# Designing a nanobody against a Methylobacterium DUF6894 protein

The target is a DUF6894 domain-containing protein from Methylobacterium, and the sequence used here may be one domain of it.

Target sequence: MPRFFGHMHTPAGIEVDRTGLEFPSFEAAYLAICQCIMEIMSEADVRKILPERCWFEITDAAGRCLMKVPFAEAVEQALRALRDAARR

The site combines a helical stretch from Ala29 to Arg47, strand residues such as Phe5, Gly6 and Phe56, and a loop from Val16 to Phe23.

The binder is a 125-residue nanobody that begins without a reliable pose on the target. Both chains are numbered sequentially, rather than by an antibody scheme.

Starting nanobody: QVQLVESGGGSVQAGGSLRLSCAASGTISRTRAYGWFRQAPGKEREGVAALRIALGVTYYADSVKGRFTVSLDNAKNTVYLQMNSLKPEDTALYYCAARTRFSFNLLDKEKYDYWGQGTQVTVSA

All structures and binding outcomes here are computed predictions, not measurements. Each mutant is made from, and compared with, the current lead, meaning the best design so far.

## Mutant 1

Q: What happens when the binder's CDR3 takes Phe102 to Trp and Lys111 to Glu?

A: The pair is predicted to be deleterious. One mutation enlarges an aromatic ring and the other reverses a charge, but neither design has a dependable pose, so contacts cannot explain the result. The starting design stays.

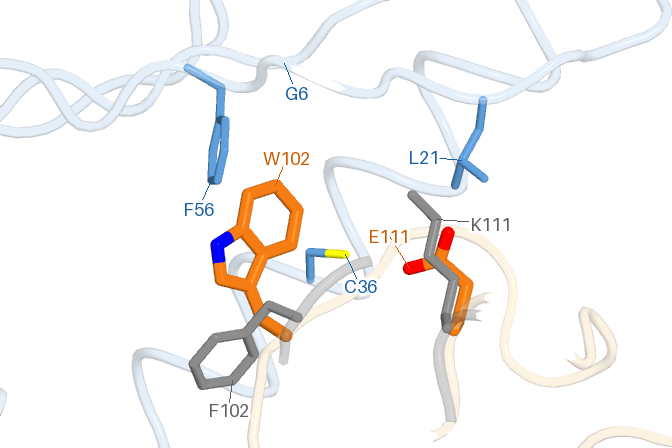
Phe102 to Trp and Lys111 to Glu, with the old binder overlaid on the new pose, old side chains in gray, new ones in orange, and target Gly6, Leu21, Cys36 and Phe56 in blue. Dashes in these pictures mark polar contacts in a single prediction; the description keeps to bonds found in a majority of the models.

## Mutant 2

Q: How does Asn105 to Tyr, also in CDR3, fare?

A: It is predicted to destabilize the complex and is dropped. With either the small amide or the large phenol, the binder's placement is too uncertain to suggest why.

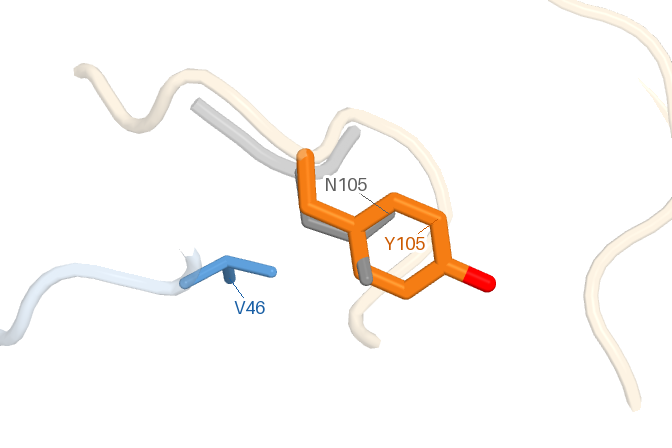
Asn105 to Tyr near target Val46, with the old binder overlaid on the new pose.

## Mutant 3

Q: What about Phe102 to Ala with Asn105 to Asp?

A: This CDR3 pair is predicted to stabilize the complex and gives a new lead. A well-defined pose emerges, with binder Ala102 resting against target Glu39 and Ile40 while its backbone hydrogen-bonds to target Glu43 and Arg47. A methyl side chain may let the loop approach the helix closely. Binder Asp105 lies against target Asp17, although both are negative. Neither mutation can be credited alone.

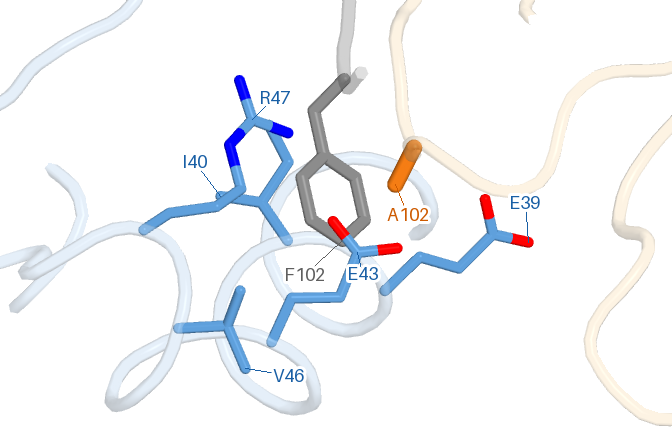
Phe102 to Ala beside target Glu39, Ile40, Glu43 and Arg47.

## Mutant 4

Q: What does Ala102 to Trp do on its own?

A: It is predicted to be strongly deleterious, so alanine stays. The pose that held this residue against target Glu39 and Ile40 is no longer well defined. The indole is probably too bulky for a spot where the binder's backbone runs so near the helix.

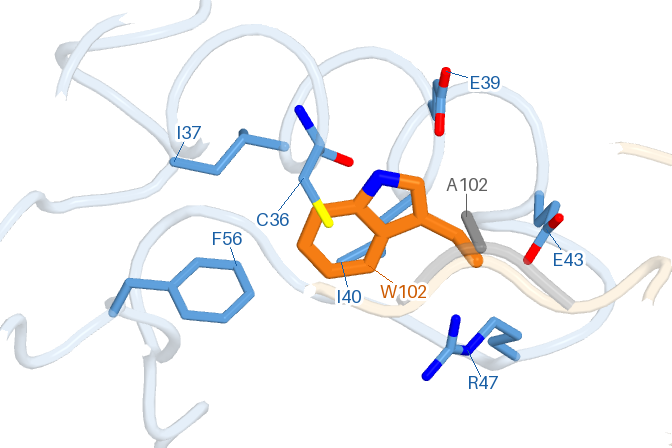
Ala102 to Trp, overlaid on the earlier pose, with target Cys36, Glu39, Ile40 and Glu43.

## Mutant 5

Q: What follows from Arg32 to Ser in CDR1 and Tyr59 to Trp in CDR2?

A: Together they are predicted to destabilize the complex greatly, and both are discarded. In the current lead, Arg32 hydrogen-bonds to target Ser42 and forms a salt bridge with target Glu43, while binder Tyr59 lies against target Leu21 and Phe23. The mutant has no reliable pose. Serine's lack of reach and charge, or tryptophan's bulk, could be responsible.

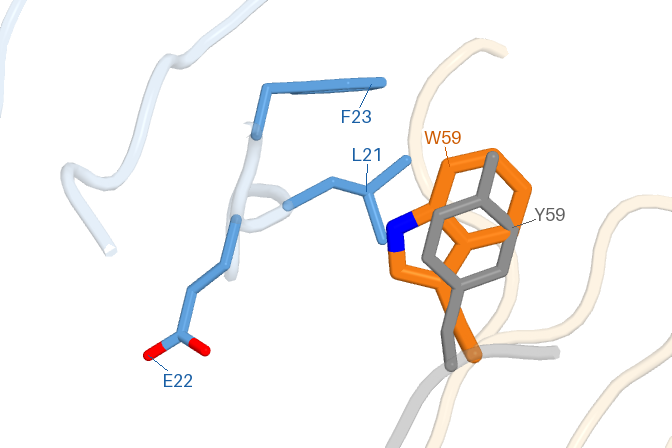
Tyr59 to Trp beside target Leu21, Glu22 and Phe23.

## Mutant 6

Q: How does the binder respond to Arg52 to His in CDR2 and Leu106 to Tyr in CDR3?

A: The predicted effect is strongly deleterious, and the current lead stands. Beforehand, binder Arg52 pairs with target Glu39 and binder Leu106 just grazes target Leu21; afterward, the pose is uncertain. Histidine, shorter and mostly neutral, is unlikely to keep that salt bridge, though the larger tyrosine may also contribute.

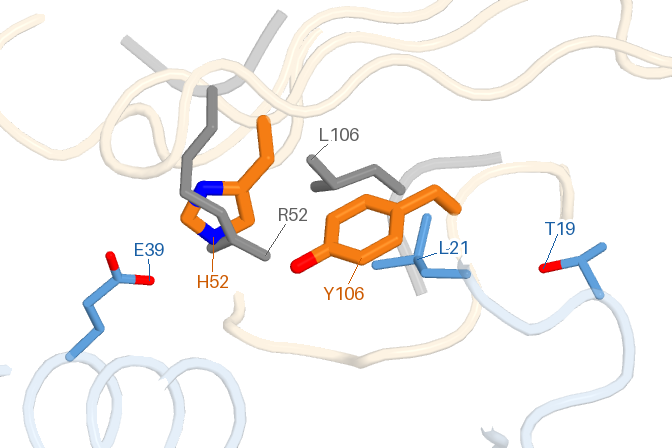
Arg52 to His and Leu106 to Tyr with target Thr19, Leu21 and Glu39.

## Mutant 7

Q: What if Tyr59 to Ile in CDR2 accompanies Ala102 to Asn in CDR3?

A: The combination is predicted to destabilize the complex severely and is not kept. The binder gives up a flat ring against target Leu21 and Phe23 and takes a larger, polar group where alanine met target Glu39 and Ile40. Either change might explain why it no longer settles into a clear pose.

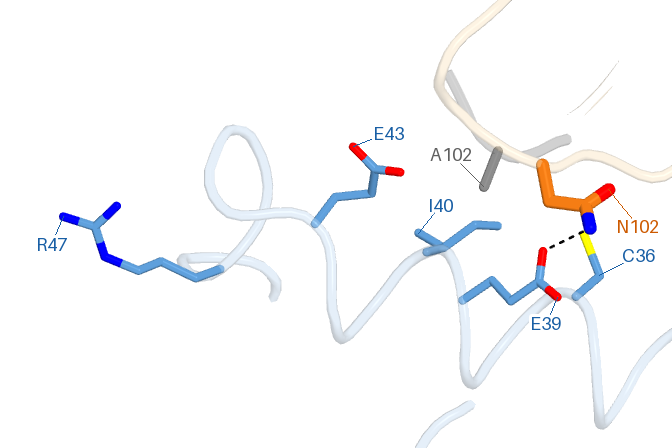
Ala102 to Asn among target Cys36, Glu39, Ile40, Glu43 and Arg47.

## Mutant 8

Q: What is the effect of Phe104 to Leu in CDR3?

A: This single mutation is predicted to be strongly deleterious. The current lead's Phe104 nestles among target Phe5, Gly6, Leu21, Phe23, Ile33 and Phe56, a hydrophobic pocket rich in aromatic residues. Leucine yields no trustworthy pose, suggesting that the pocket needs the ring's size or flat shape as well as its hydrophobicity. Phenylalanine stays.

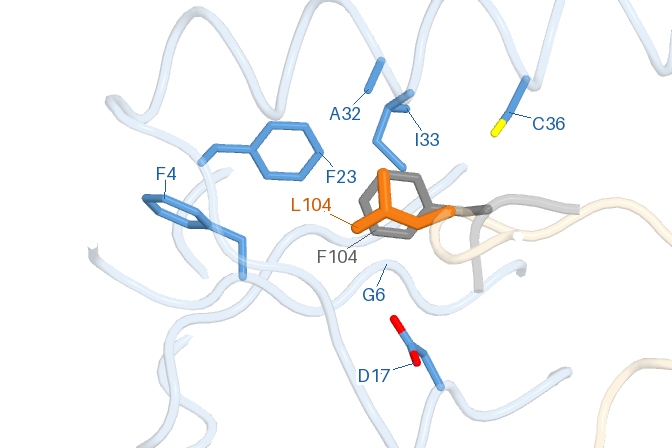
Phe104 to Leu with target Gly6, Phe23, Ala32, Ile33 and Cys36.

## Mutant 9

Q: And Phe104 to Ser?

A: Serine is also predicted to destabilize the complex greatly and is set aside. The pose is again unresolved. A small hydroxyl side chain would presumably leave the space by target Phe23, Ile33 and Phe56 unfilled, while placing a polar group in oily surroundings.

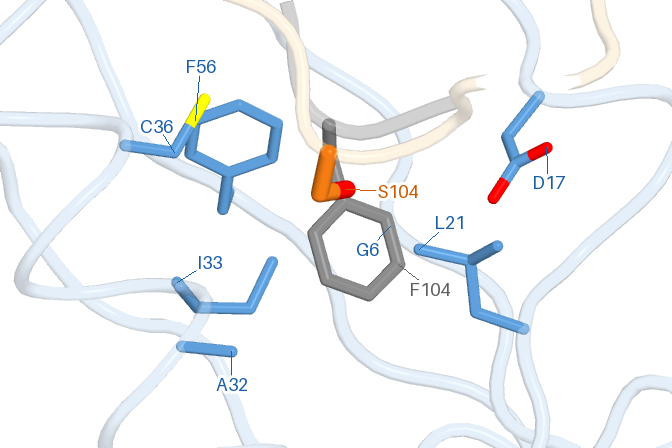
Phe104 to Ser, overlaid on the earlier pose, with target Gly6, Leu21, Ile33 and Phe56.

## Mutant 10

Q: How do Phe104 to Met and Asp108 to Gln, both in CDR3, perform together?

A: They are predicted to be highly deleterious, and neither is kept. No dependable pose remains. Binder Asp108 only brushed target Thr19, so suspicion falls on flexible methionine replacing the rigid ring in the pocket. That agrees with the leucine and serine results, although this pair does not isolate it.

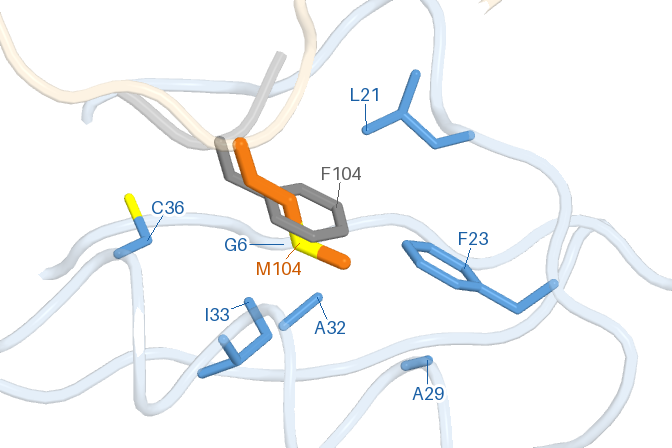
Phe104 to Met, overlaid on the earlier pose, with target Leu21, Phe23, Ala32 and Ile33.

## Mutant 11

Q: What comes of Tyr59 to Leu in CDR2 with Lys111 to Asp in CDR3?

A: A large destabilization is predicted, leaving the current lead unchanged. The mutant cannot be placed with confidence. Leucine may cover target Leu21 and Phe23 less well than tyrosine does. Binder Lys111 lightly touched target Glu15 and Val16, so reversing its charge could also bring repulsion.

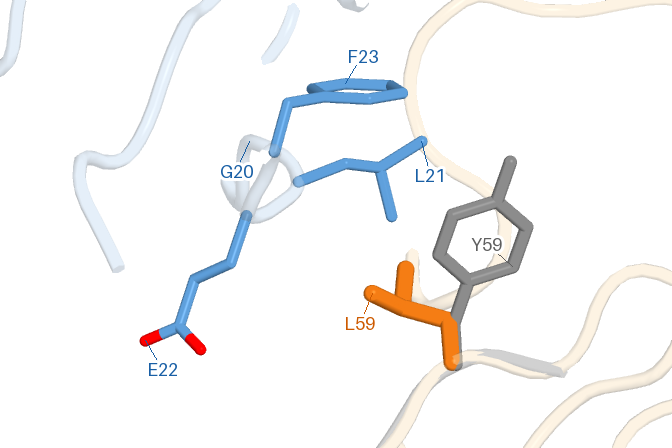
Tyr59 to Leu, overlaid on the earlier pose, with target Leu21, Glu22 and Phe23.

## Mutant 12

Q: What happens with Ala54 to Gly in CDR2 and Asp105 to Asn in CDR3?

A: The pair is predicted to be deleterious and is dropped. The contacts do not readily explain this: binder Asn105 removes the like-charge pairing with target Asp17, hydrogen-bonds to target Asp17, Thr19 and the Gly20 backbone, and touches target Leu21. Binder Gly54 loses only alanine's faint contact with target Glu39, though its added flexibility may carry a cost.

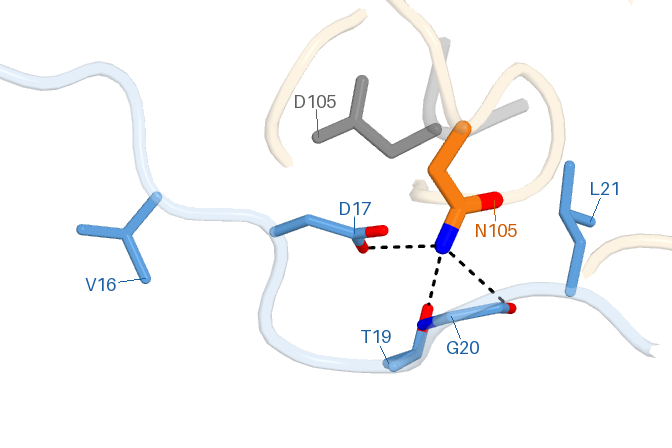
Asp105 to Asn beside target Asp17, Thr19, Gly20 and Leu21.

## Mutant 13

Q: How do Thr31 to Val in CDR1 and Arg99 to Asp in CDR3 fare?

A: They are predicted to stabilize the complex greatly, and this mutant becomes the current lead. Neither position touches the target steadily, before or after, but contacts shift elsewhere. Binder Arg30 gains a salt bridge with target Glu43, the binder's Arg101 backbone hydrogen-bonds to target Arg47, and binder Lys111 hydrogen-bonds to the target's Val16 backbone. Meanwhile, binder Arg52 loses its salt bridge with target Glu39, and binder Ala102 and Phe104 part from target Ile40 and Leu21, respectively. One or both mutations may act by reshaping the loops.

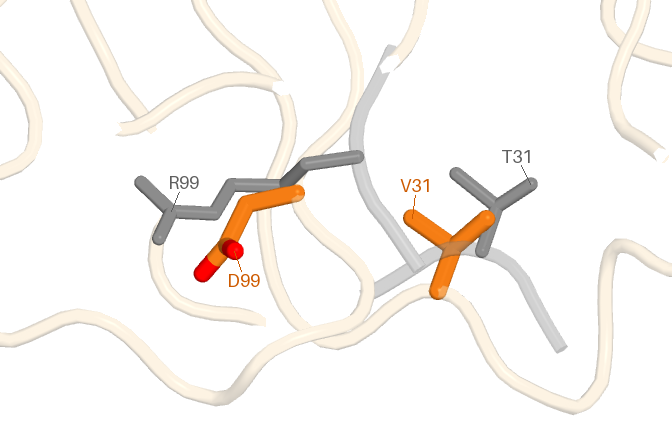
Thr31 to Val and Arg99 to Asp, with no target residue near enough to draw.

## Mutant 14

Q: What does Val57 to Thr do in CDR2?

A: It is predicted to be beneficial and joins the current lead. Threonine keeps valine's branched shape but trades a methyl for a hydroxyl, and neither residue has a lasting target contact. Binder Asp108 now rests against target Thr19, while binder Asp105 loses a hydrogen bond to that residue. The benefit seems indirect, and these shifts do not clearly account for it.

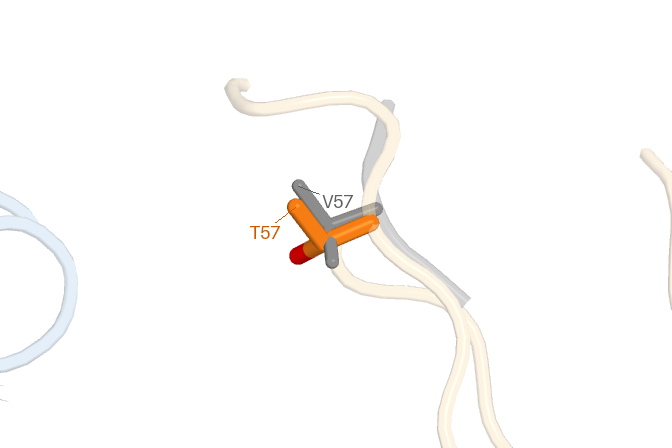
Val57 to Thr, with no target residue near enough to draw.

## Mutant 15

Q: What about Arg32 to Lys in CDR1 with Tyr59 to Phe in CDR2?

A: Although conservative, the pair is predicted to be strongly deleterious and is rejected. Binder Lys32 still lies against target Glu39 but exchanges arginine's hydrogen bond to target Ser42 for a salt bridge with target Glu43. Binder Phe59 keeps the contacts with target Leu21 and Phe23. Elsewhere, binder Phe104 loses touch with target Ala32, and binder Asp108 with target Thr19. The arginine's guanidinium, the tyrosine's hydroxyl or both may help seat the wider interface.

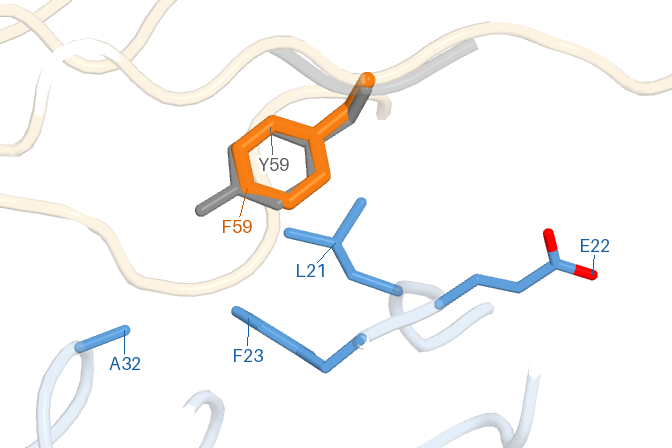
Tyr59 to Phe beside target Leu21, Glu22, Phe23 and Ala32.

## Mutant 16

Q: How does Leu55 to Ile in CDR2 turn out?

A: It is predicted to destabilize the complex, so leucine stays. Both isomers meet target Ala32 and Gln35, and binder Asp62 even gains a salt bridge with target Arg3. The contacts leave the result unexplained, though isoleucine's branch near the backbone may fit the helix less comfortably.

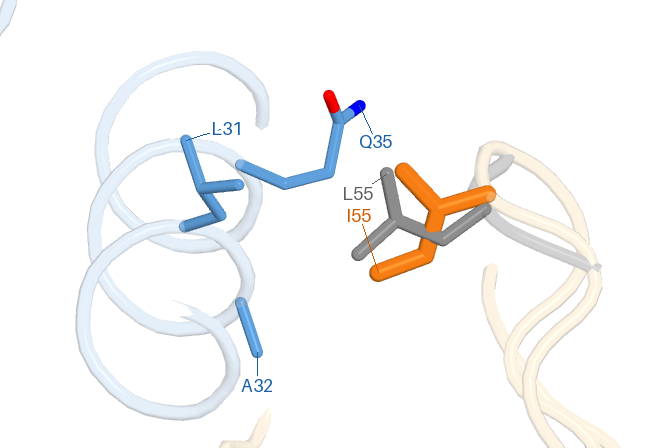
Leu55 to Ile beside target Leu31, Ala32 and Gln35.

## What the target wants from a binder

The best design is mutant 14, which has a confidently modelled interface and is predicted to bind far better than the start. It carries Thr31 to Val, Val57 to Thr, Arg99 to Asp, Phe102 to Ala and Asn105 to Asp.

Final nanobody: QVQLVESGGGSVQAGGSLRLSCAASGTISRVRAYGWFRQAPGKEREGVAALRIALGTTYYADSVKGRFTVSLDNAKNTVYLQMNSLKPEDTALYYCAADTRASFDLLDKEKYDYWGQGTQVTVSA

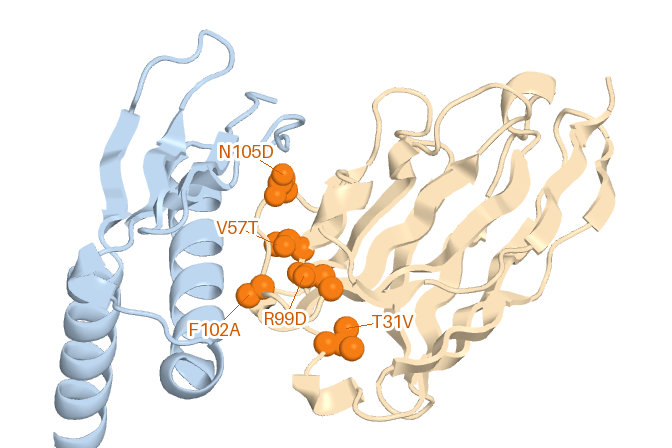
The whole final complex, with the target pale blue, the binder pale orange and side chains that differ from the start as orange spheres.

The predictions favor an aromatic anchor at binder position 104, where phenylalanine sits among target Phe5, Gly6, Phe23, Ala32, Ile33 and Cys36, and a small alanine at binder position 102 against target Glu39. On the flanks, they prefer binder Tyr59 over target Leu21 and Phe23, and binder Leu55 against target Ala32 and Gln35.

Positive side chains meet the site's acidic edges. Binder Arg30 pairs with target Glu43, binder Arg32 reaches target Glu39 and Ser42, and the binder's framework Lys65 pairs with target Glu22. Away from direct contact, the predictions favor Val31 with Asp99, as well as Thr57, in the binder's loops.

They argue most clearly against leucine or serine at binder position 104, tryptophan at 102 and isoleucine at 55. Replacing binder Arg32, Arg52 or Tyr59 also looks risky, though that evidence comes only from paired mutations. On this target, neither a similar side chain nor an extra polar contact guarantees better predicted binding.